Interviewer: The target is a BadM/Rrf2 family transcriptional regulator from Ktedonobacteria: MSGNSRLTLAVHTLTWMARRMANYGDQYDFSTSREIAESVNTNPVILRELLGMMEKQHLVRVQRGSNAGWKLARKPEEITLLEVYQVVKPHTMFTLHHTPPNPQCPIGCGIGSALQGIYANVQDAMEQELARTTIADVLRDTLASTATLSRQNE

The starting design is an 82-residue minibinder: NRYRRQIRKVKEALIEKRIQLADLLHDLRILRRSEKKKRKRARKAIRKTKREIRALERELKRLKRLARRSNGHGGGGGDDVR

Predicted structure:
């Protein structure tokens, strides 16, 4: 129950940046890793790795030097969760046998091809769903949840 | 009624702006005192957000007064009681 997925941490980071863009308007500026880490509360090495991966794929911009920091490179409504997933995804979700099964067995012969087709359909469905949601959508849903929890606590 | 919809929209905007203000105040709290430029940006955003809240509060009062006057005046014209 303890690990944070790389997708979750990346989406949290981008959503936090989208909130700052909305809150600051014309005062929006680069944010330090320290500011981001205060919200995300994760290992700083992991956070810097994710920021680097997202920068390489043009989701965020970096500024070096005495005013170092990070900024969204694209509007939140233009960044899909699929794009974030593709930046940070590990290996494929499901893998076939490590060692090829016995080809002389009717089951061993055909099971890989059958499962590959099934796994491809699952992957496609998951990716289609991620493509329907943007960082702006996540921000909206996050703020709605915060408002609901605030009313429940008085 | 048109006033009811407008009142609801203003109340929703107030909730959003008050959350925005709380976020900005938190940002100012976590910034180091040595970060003078970032603190100045936060204070400027805070002042703007406070002005927007006051404007929405004034608009809410205005709409509530209009809704009361409309209800107080609107009692006698219809035949819907018969």
């Amino acid at each position: 129950m303890s690990g944070n997925s790389r997708l979750t941490l990346a989406v949290h980071t981008l959503t936090w940046m989208a909130r700052r863009m909305a809150n600051y308007g014309d005062q929006y500026d680069f944010s330090t890793s320290r500011e981001i880490a205060e919200s995300v509360n994760t290992n700083p090495v992991i956070l810097r790795e994710l920021l680097g991966m997202m920068e390489k794929q043009h989701l965020v911009r970096v500024q070096r030097g005495s005013n170092a920091g990070w900024k969204l490179a694209r509007k939140p409504e233009e960044i899909t969760l699929l794009e974030v997933y593709q930046v940070v995804k590990p290996h494929t979700m499901f893998t076939l046998h490590h060692t090829p099964p016995n080809p002389q067995c009717p089951i061993g012969c055909g099971i890989g091809s059958a499962l590959q087709g099934i796994y491809a359909n699952v992957q496609d469905a998951m990716e289609q769903e991620l493509a329907r949601t943007t960082i702006a959508d996540v921000l909206r849903d996050t703020l709605a949840s915060t408002a609901t929890l605030s009313r429940q606590n008085e | 009624n048109r006033y009811r919809r407008q009142i609801r929209k203003v109340k929703e905007a107030l909730i959003e702006k008050r959350i925005q203000l709380a976020d900005l105040l938190h940002d100012l709290r976590i910034l180091r005192r040595s970060e003078k430029k970032k603190r100045k940006r936060a204070r400027k955003a805070i002042r703007k957000t406070k002005r927007e809240i006051r404007a929405l509060e004034r608009e809410l009062k205005r709409l509530k007064r209009l809704a009361r006057r409309s209800n107080g005046h609107g009692g006698g014209g219809g035949d819907d009681v018969r």

Where do they meet?

Designer: The binder's first two helices and their connecting loop lie against a target helix bearing Arg19, Arg20, Asn23 and Tyr24, a loop bearing Gln27, Asp29 and Phe30, and another helix bearing Arg34, Glu35 and Glu38. Every structure and binding outcome here is computed, not measured. Each round is compared with the working design, the best so far.

Interviewer: What comes of Asp27Glu in the binder's first helix, with Leu31Ser in its loop?

Designer: A far poorer predicted binder, with no reliable pose. Asp27 normally forms a salt bridge with target Arg20 and a hydrogen bond to target Tyr24, while Leu31 only grazes target Glu35. This round alone cannot separate the swaps.

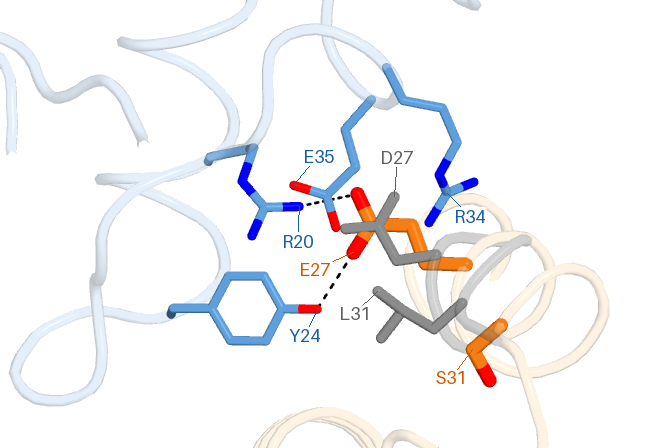
Asp27Glu and Leu31Ser near target Arg20, Tyr24, Arg34 and Glu35, with old side chains gray, new ones orange and target residues blue. Here and below, any dashes link polar atoms that lie close in one sampled model; the text follows the consensus of the predictions, so the two can differ.

Interviewer: And Asp23Gln, in the first helix, with Leu31Tyr?

Designer: The pair is a poorer predicted binder. Gln23 trades a salt bridge with target Arg19 for a hydrogen bond and packing. Tyr31 hydrogen-bonds to target Arg20 and rests against target Glu35. Losing the charge pair may outweigh those gains, though either swap could be responsible.

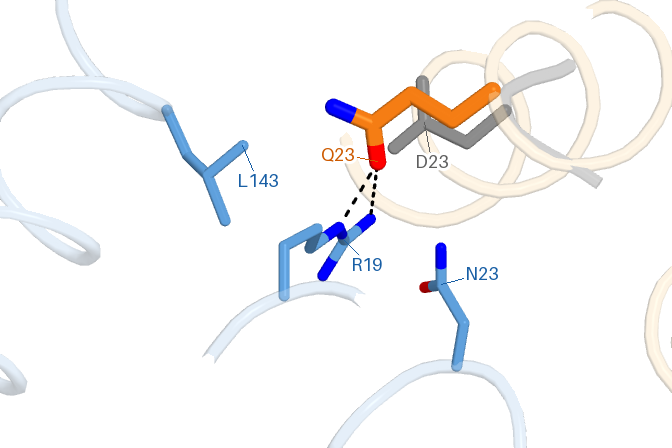
Asp23Gln beside target Arg19, Asn23 and Leu143.

Interviewer: What about Leu31Phe with Ala45Gly, in the second helix?

Designer: That is also a poorer predicted binder. Phe31 lies against target Arg20 and Glu35, but Gly45 gives up alanine's contact with target Tyr24, and binder Gln20 and Leu24 lose touch with target Asn23. Glycine may also loosen the helix.

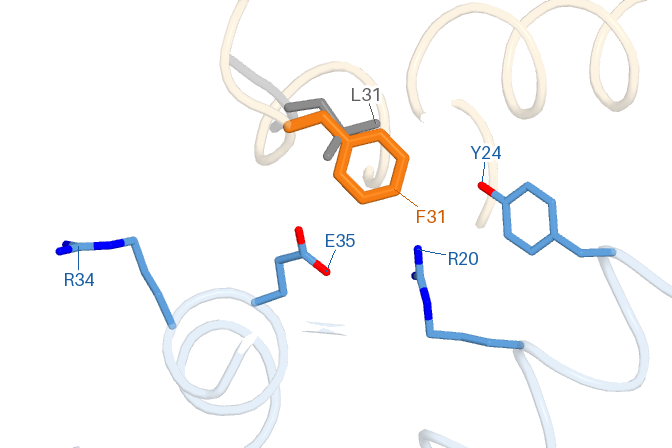
Leu31Phe beside target Arg20, Tyr24, Arg34 and Glu35.

Interviewer: Suppose Asp27Gln, Arg32Gln and Ala42Leu come together.

Designer: They make a far poorer predicted binder, which has no dependable placement. Gln27 removes the binder charge that paired with target Arg20, and leucine might crowd target Tyr24, where Ala42 sat. Replacing the loop's Arg32 removes a like charge near target Arg34, but its separate effect is unknown.

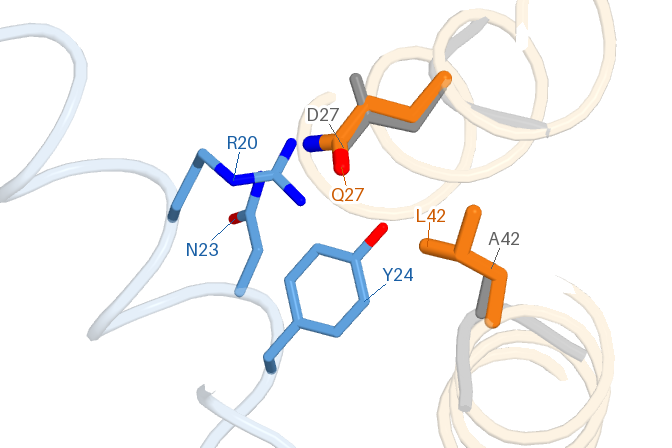
Asp27Gln and Ala42Leu laid onto the earlier pose, near target Arg20, Asn23 and Tyr24.

Interviewer: How do Glu35Leu in the loop and Lys38Arg in the second helix fare?

Designer: The variant is a far poorer predicted binder, and its pose is uncertain. Binder Glu35 had paired with target Arg34, which leucine cannot do. Lys38 had bonded to target Glu35 and the backbone of target Phe30. Arginine keeps that charge, but its broader tip may not fit.

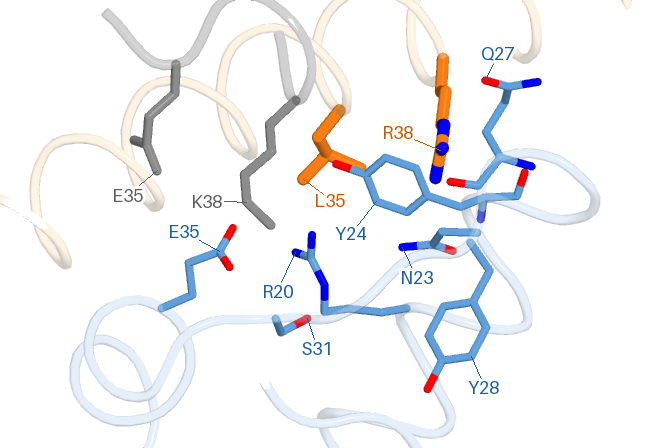
Lys38Arg and Glu35Leu laid onto the earlier pose, near target Tyr24, Gln27, Ser31 and Glu35.

Interviewer: What happens with Asp27Tyr, Arg32Lys and Ala45Ile?

Designer: Predicted binding is about the same, so the working design stays. Tyr27 loses the salt bridge but packs against target Trp16, Arg20, Tyr24 and Glu35, hydrogen-bonding to Arg20 and Glu35. Lys32 still puts positive charge beside target Arg34, and Ile45 still meets target Tyr24. A polar ring can apparently stand in for the acid.

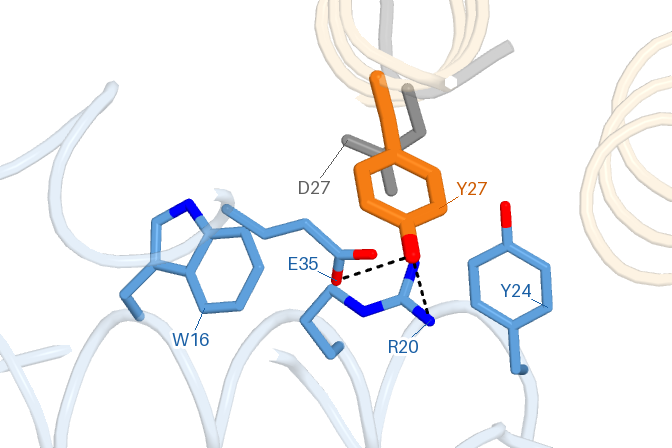
Asp27Tyr among target Trp16, Arg20, Tyr24 and Glu35.

Interviewer: And Arg41Ile alone, in the second helix?

Designer: It is neither a better nor a poorer predicted binder. Arginine touched target Gln27 and formed a salt bridge with target Asp29. Isoleucine leans on target Tyr24 and Gln27 instead, suggesting that bridge is dispensable.

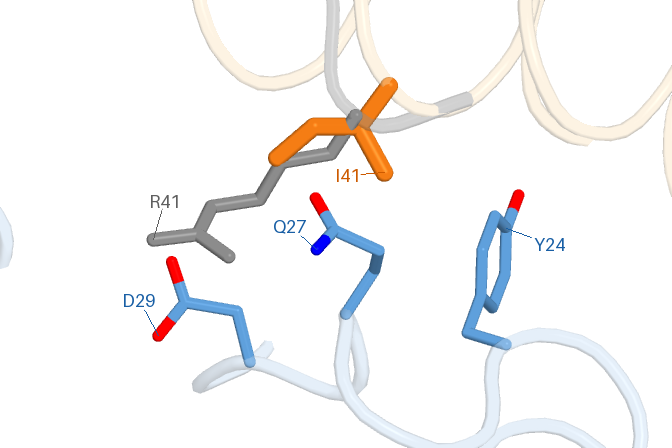
Arg41Ile beside target Tyr24, Gln27 and Asp29.

Interviewer: What does Gln20Met do in the first helix?

Designer: It gives a poorer predicted binder. Methionine still touches target Asn23 but cannot make glutamine's hydrogen bond to its backbone. A polar tip seems preferable, although the previous round lost that bond at no overall cost.

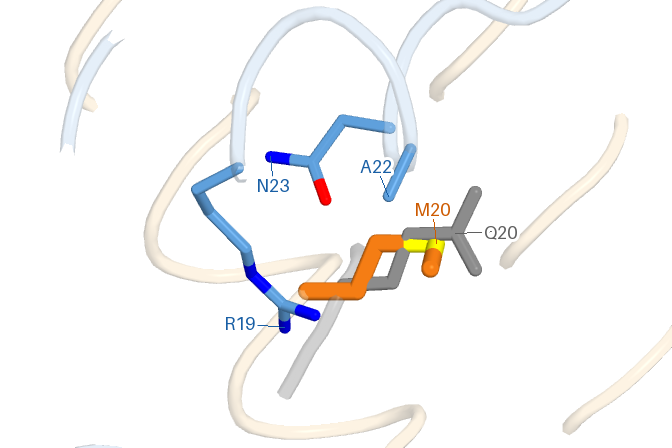
Gln20Met beside target Arg19, Ala22 and Asn23.

Interviewer: How about Ile30Met with Ala45Pro?

Designer: A far poorer predicted binder results, without a trustworthy pose. Ile30, ending the first helix, had packed against target Glu38, and Ala45 against target Tyr24. Proline lacks the backbone hydrogen a helix needs, so it is a plausible but unproven cause.

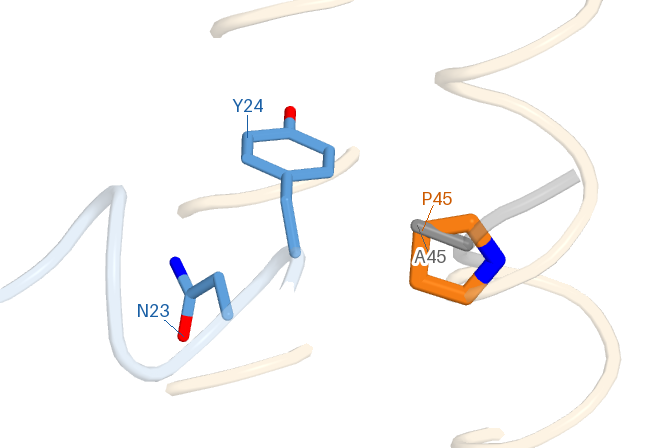
Ala45Pro near target Asn23 and Tyr24.

Interviewer: And Lys38Val with Arg41His?

Designer: This too is a far poorer predicted binder, with no settled pose. Valine cannot replace lysine's bonds to target Phe30 and Glu35, and histidine is unlikely to keep the bridge to target Asp29. Since Arg41Ile was tolerated, suspicion falls more on position 38.

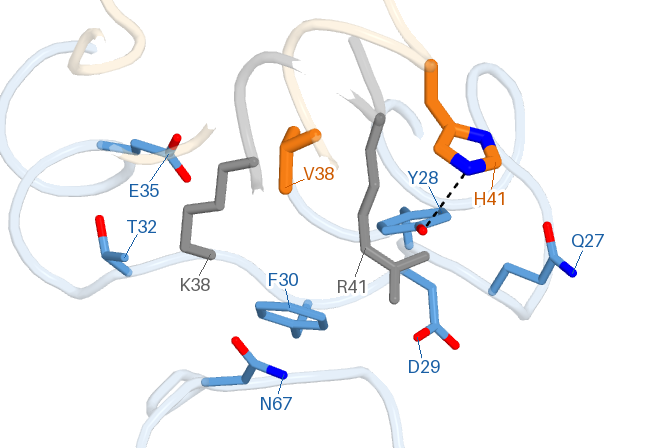
Arg41His and Lys38Val near target Gln27, Asp29, Phe30 and Glu35.

Interviewer: What of Ile19Asp, Lys38Gln and Lys44Arg?

Designer: Together they yield a far poorer predicted binder that cannot be placed reliably. Ile19, in the first helix, had brushed target Arg19 and Ala147, and Lys44, in the second, had touched target Gln27. Gln38 lacks the charge to pair with target Glu35. Lys38 again looks important, though it never changes alone.

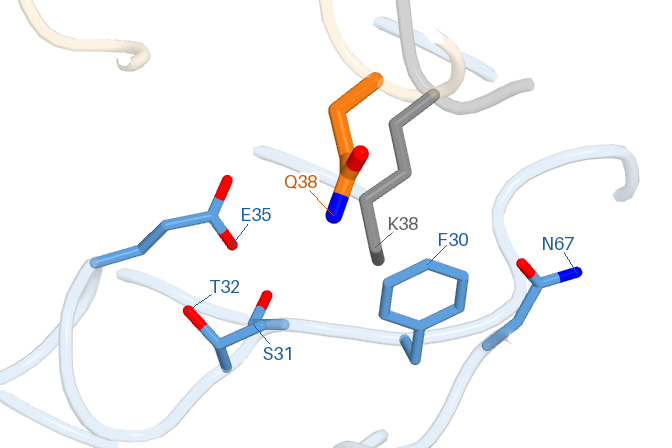
Lys38Gln near target Phe30, Ser31, Thr32 and Glu35.

Interviewer: What if Asp27Glu comes by itself?

Designer: Predicted binding is essentially unchanged, and the swap is not kept. The longer acid preserves the bonds to target Arg20 and Tyr24 and adds packing against Tyr24. That points to Leu31Ser, alone or in combination, as the first round's problem.

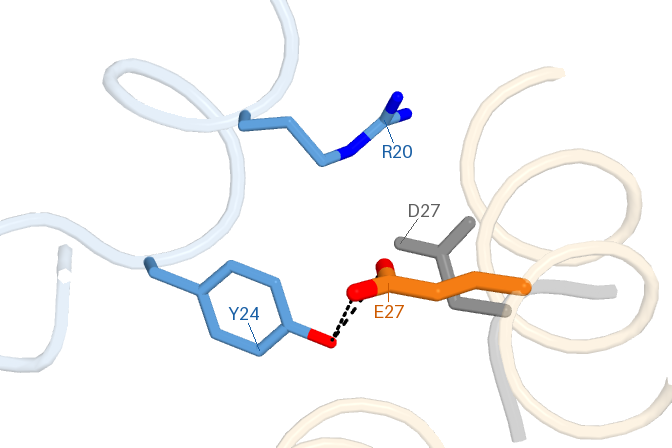
Asp27Glu beside target Arg20 and Tyr24.

Interviewer: And Ile19Phe with Leu31Gln?

Designer: That is a poorer predicted binder, with an uncertain pose. Both original residues only skim the target, so their contacts explain little. Every variant replacing Leu31 has fallen behind, hinting that leucine helps shape the binder's loop.

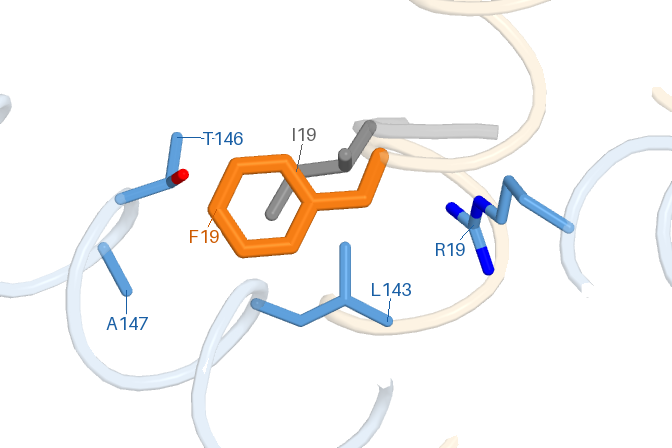
Ile19Phe near target Arg19, Leu143, Thr146 and Ala147.

Interviewer: How does Arg41Tyr compare?

Designer: It comes out about level as a predicted binder, so arginine stays. Tyrosine gives up target Asp29 but packs against and hydrogen-bonds to target Gln27. Again, the position seems tolerant.

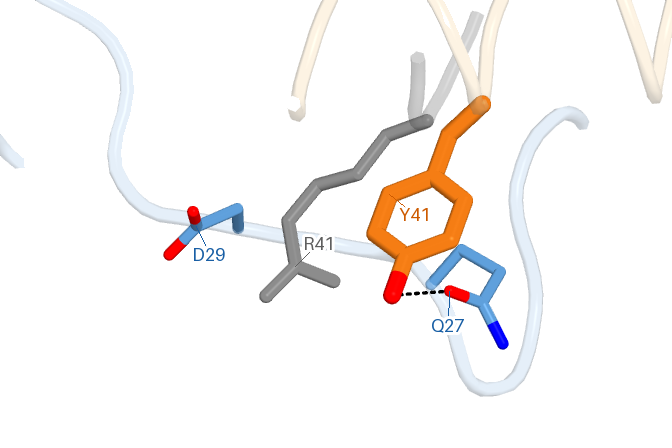
Arg41Tyr beside target Gln27 and Asp29.

Interviewer: What about Asp23Glu with Lys37Arg, in the second helix?

Designer: This is a better predicted binder, and both swaps enter the working design. Glu23 keeps the salt bridge to target Arg19, packs against it and hydrogen-bonds to target Asn23. Lys37 had no lasting contact, whereas Arg37 pairs with target Asp29 and hydrogen-bonds to target Asn67. Extra reach with the same charge may help at either position.

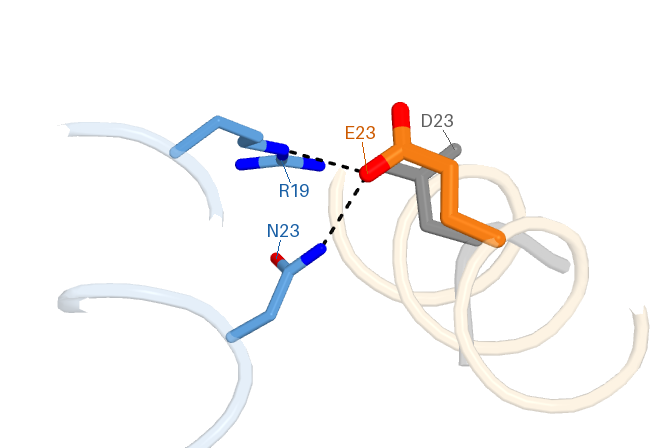
Asp23Glu beside target Arg19 and Asn23.

Interviewer: From there, what do Arg32Gln and Arg41Asn do?

Designer: They produce a far poorer predicted binder. Gln32 leaves target Arg34 and finds no stable partner. Asn41 still touches target Gln27 but loses the hydrogen bond to its backbone and the bridge to target Asp29. Given the earlier tolerance at 41, those losses may not explain so large a drop.

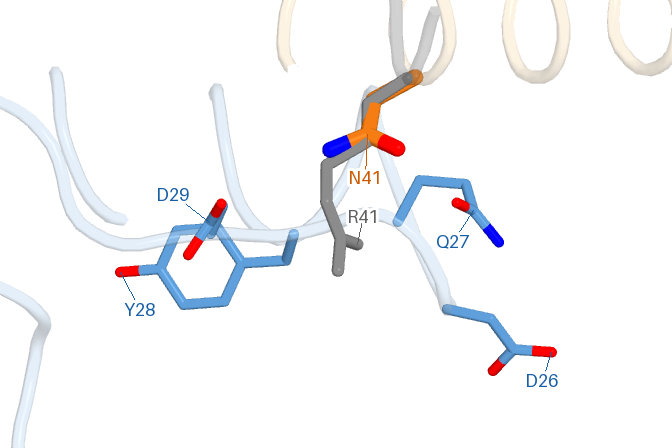
Arg41Asn beside target Asp26, Gln27, Tyr28 and Asp29.

Interviewer: And Leu24Phe, in the first helix?

Designer: That swap makes a better predicted binder and is carried forward. Like leucine, phenylalanine packs against target Asn23 and Tyr24, but its broad ring probably covers them better. Binder Gln20 shifts its hydrogen bond from the backbone of target Asn23 to the side chain. The gain comes despite binder Arg41 losing target Asp29.

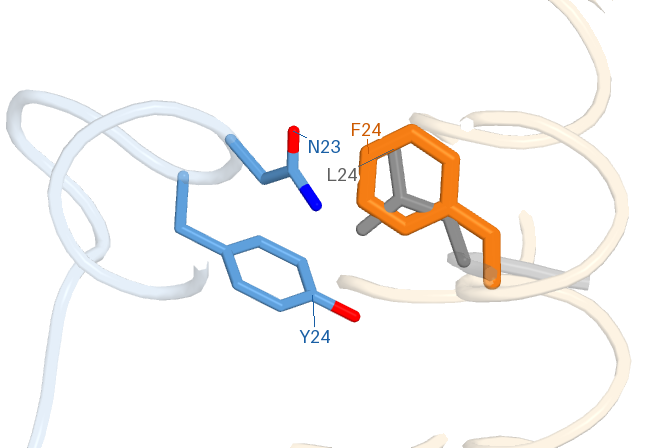
Leu24Phe beside target Asn23 and Tyr24.

Interviewer: What follows from Glu16Met, Asp27His and Arg32Leu?

Designer: A better predicted binder, and all three are kept. In the first helix, Glu16 hardly reached target Arg19, whereas Met16 packs against target Leu143. His27 trades the salt bridge for hydrogen bonds to target Arg20, Tyr24 and Glu35, and packs against the first two. Leu32 keeps the packing against target Arg34 that arginine had by now acquired, without the repulsion. Binder Arg41 also regains target Asp29. No single swap can take the credit.

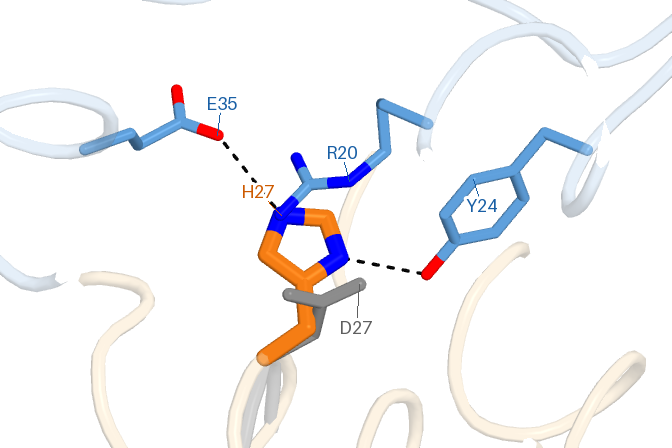
Asp27His among target Arg20, Tyr24 and Glu35.

Interviewer: Which design is best overall?

Designer: This one, carrying Glu16Met, Asp23Glu, Leu24Phe, Asp27His, Arg32Leu and Lys37Arg. It is a far better predicted binder than the start, with a confidently modelled interface: NRYRRQIRKVKEALIMKRIQLAEFLHHLRILLRSEKRKRKRARKAIRKTKREIRALERELKRLKRLARRSNGHGGGGGDDVR

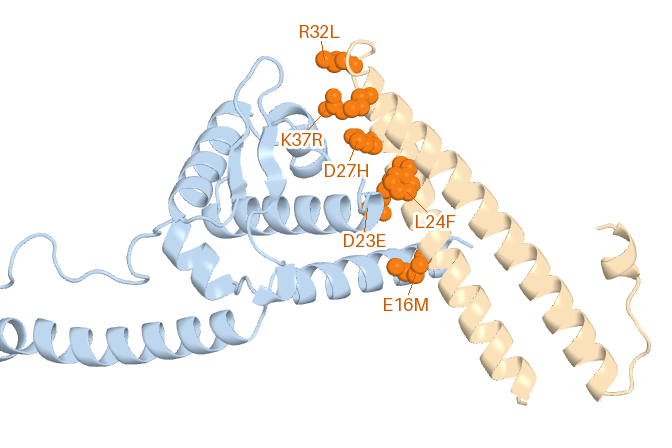
The whole final complex, with the target pale blue, the binder pale orange and side chains that differ from the start as orange spheres.

Interviewer: So what does this target want from a binder?

Designer: Along the first helix, the predictions favor a polar Gln20 facing target Asn23, an acidic Glu23 against target Arg19, and an aromatic Phe24 over target Asn23 and Tyr24. Position 27 suits an acid or a polar ring that bonds to target Arg20. Hydrophobic Ile15, Met16 and Ile19 cover the target helix bearing Leu143, Thr146 and Ala147.

Further along, they favor keeping Ile30 and Leu31, with Leu32 and an acidic binder Glu35 beside target Arg34. The second helix offers positive charge, with Arg37 and the more replaceable Arg41 toward target Asp29, and Lys38 toward target Phe30 and Glu35.

They argue against methionine at 20 and, less certainly because the swaps came in groups, against replacing Leu31 or Lys38, putting glutamine at 32, or putting glycine or proline at 45. Extra contacts alone do not guarantee a better predicted binder.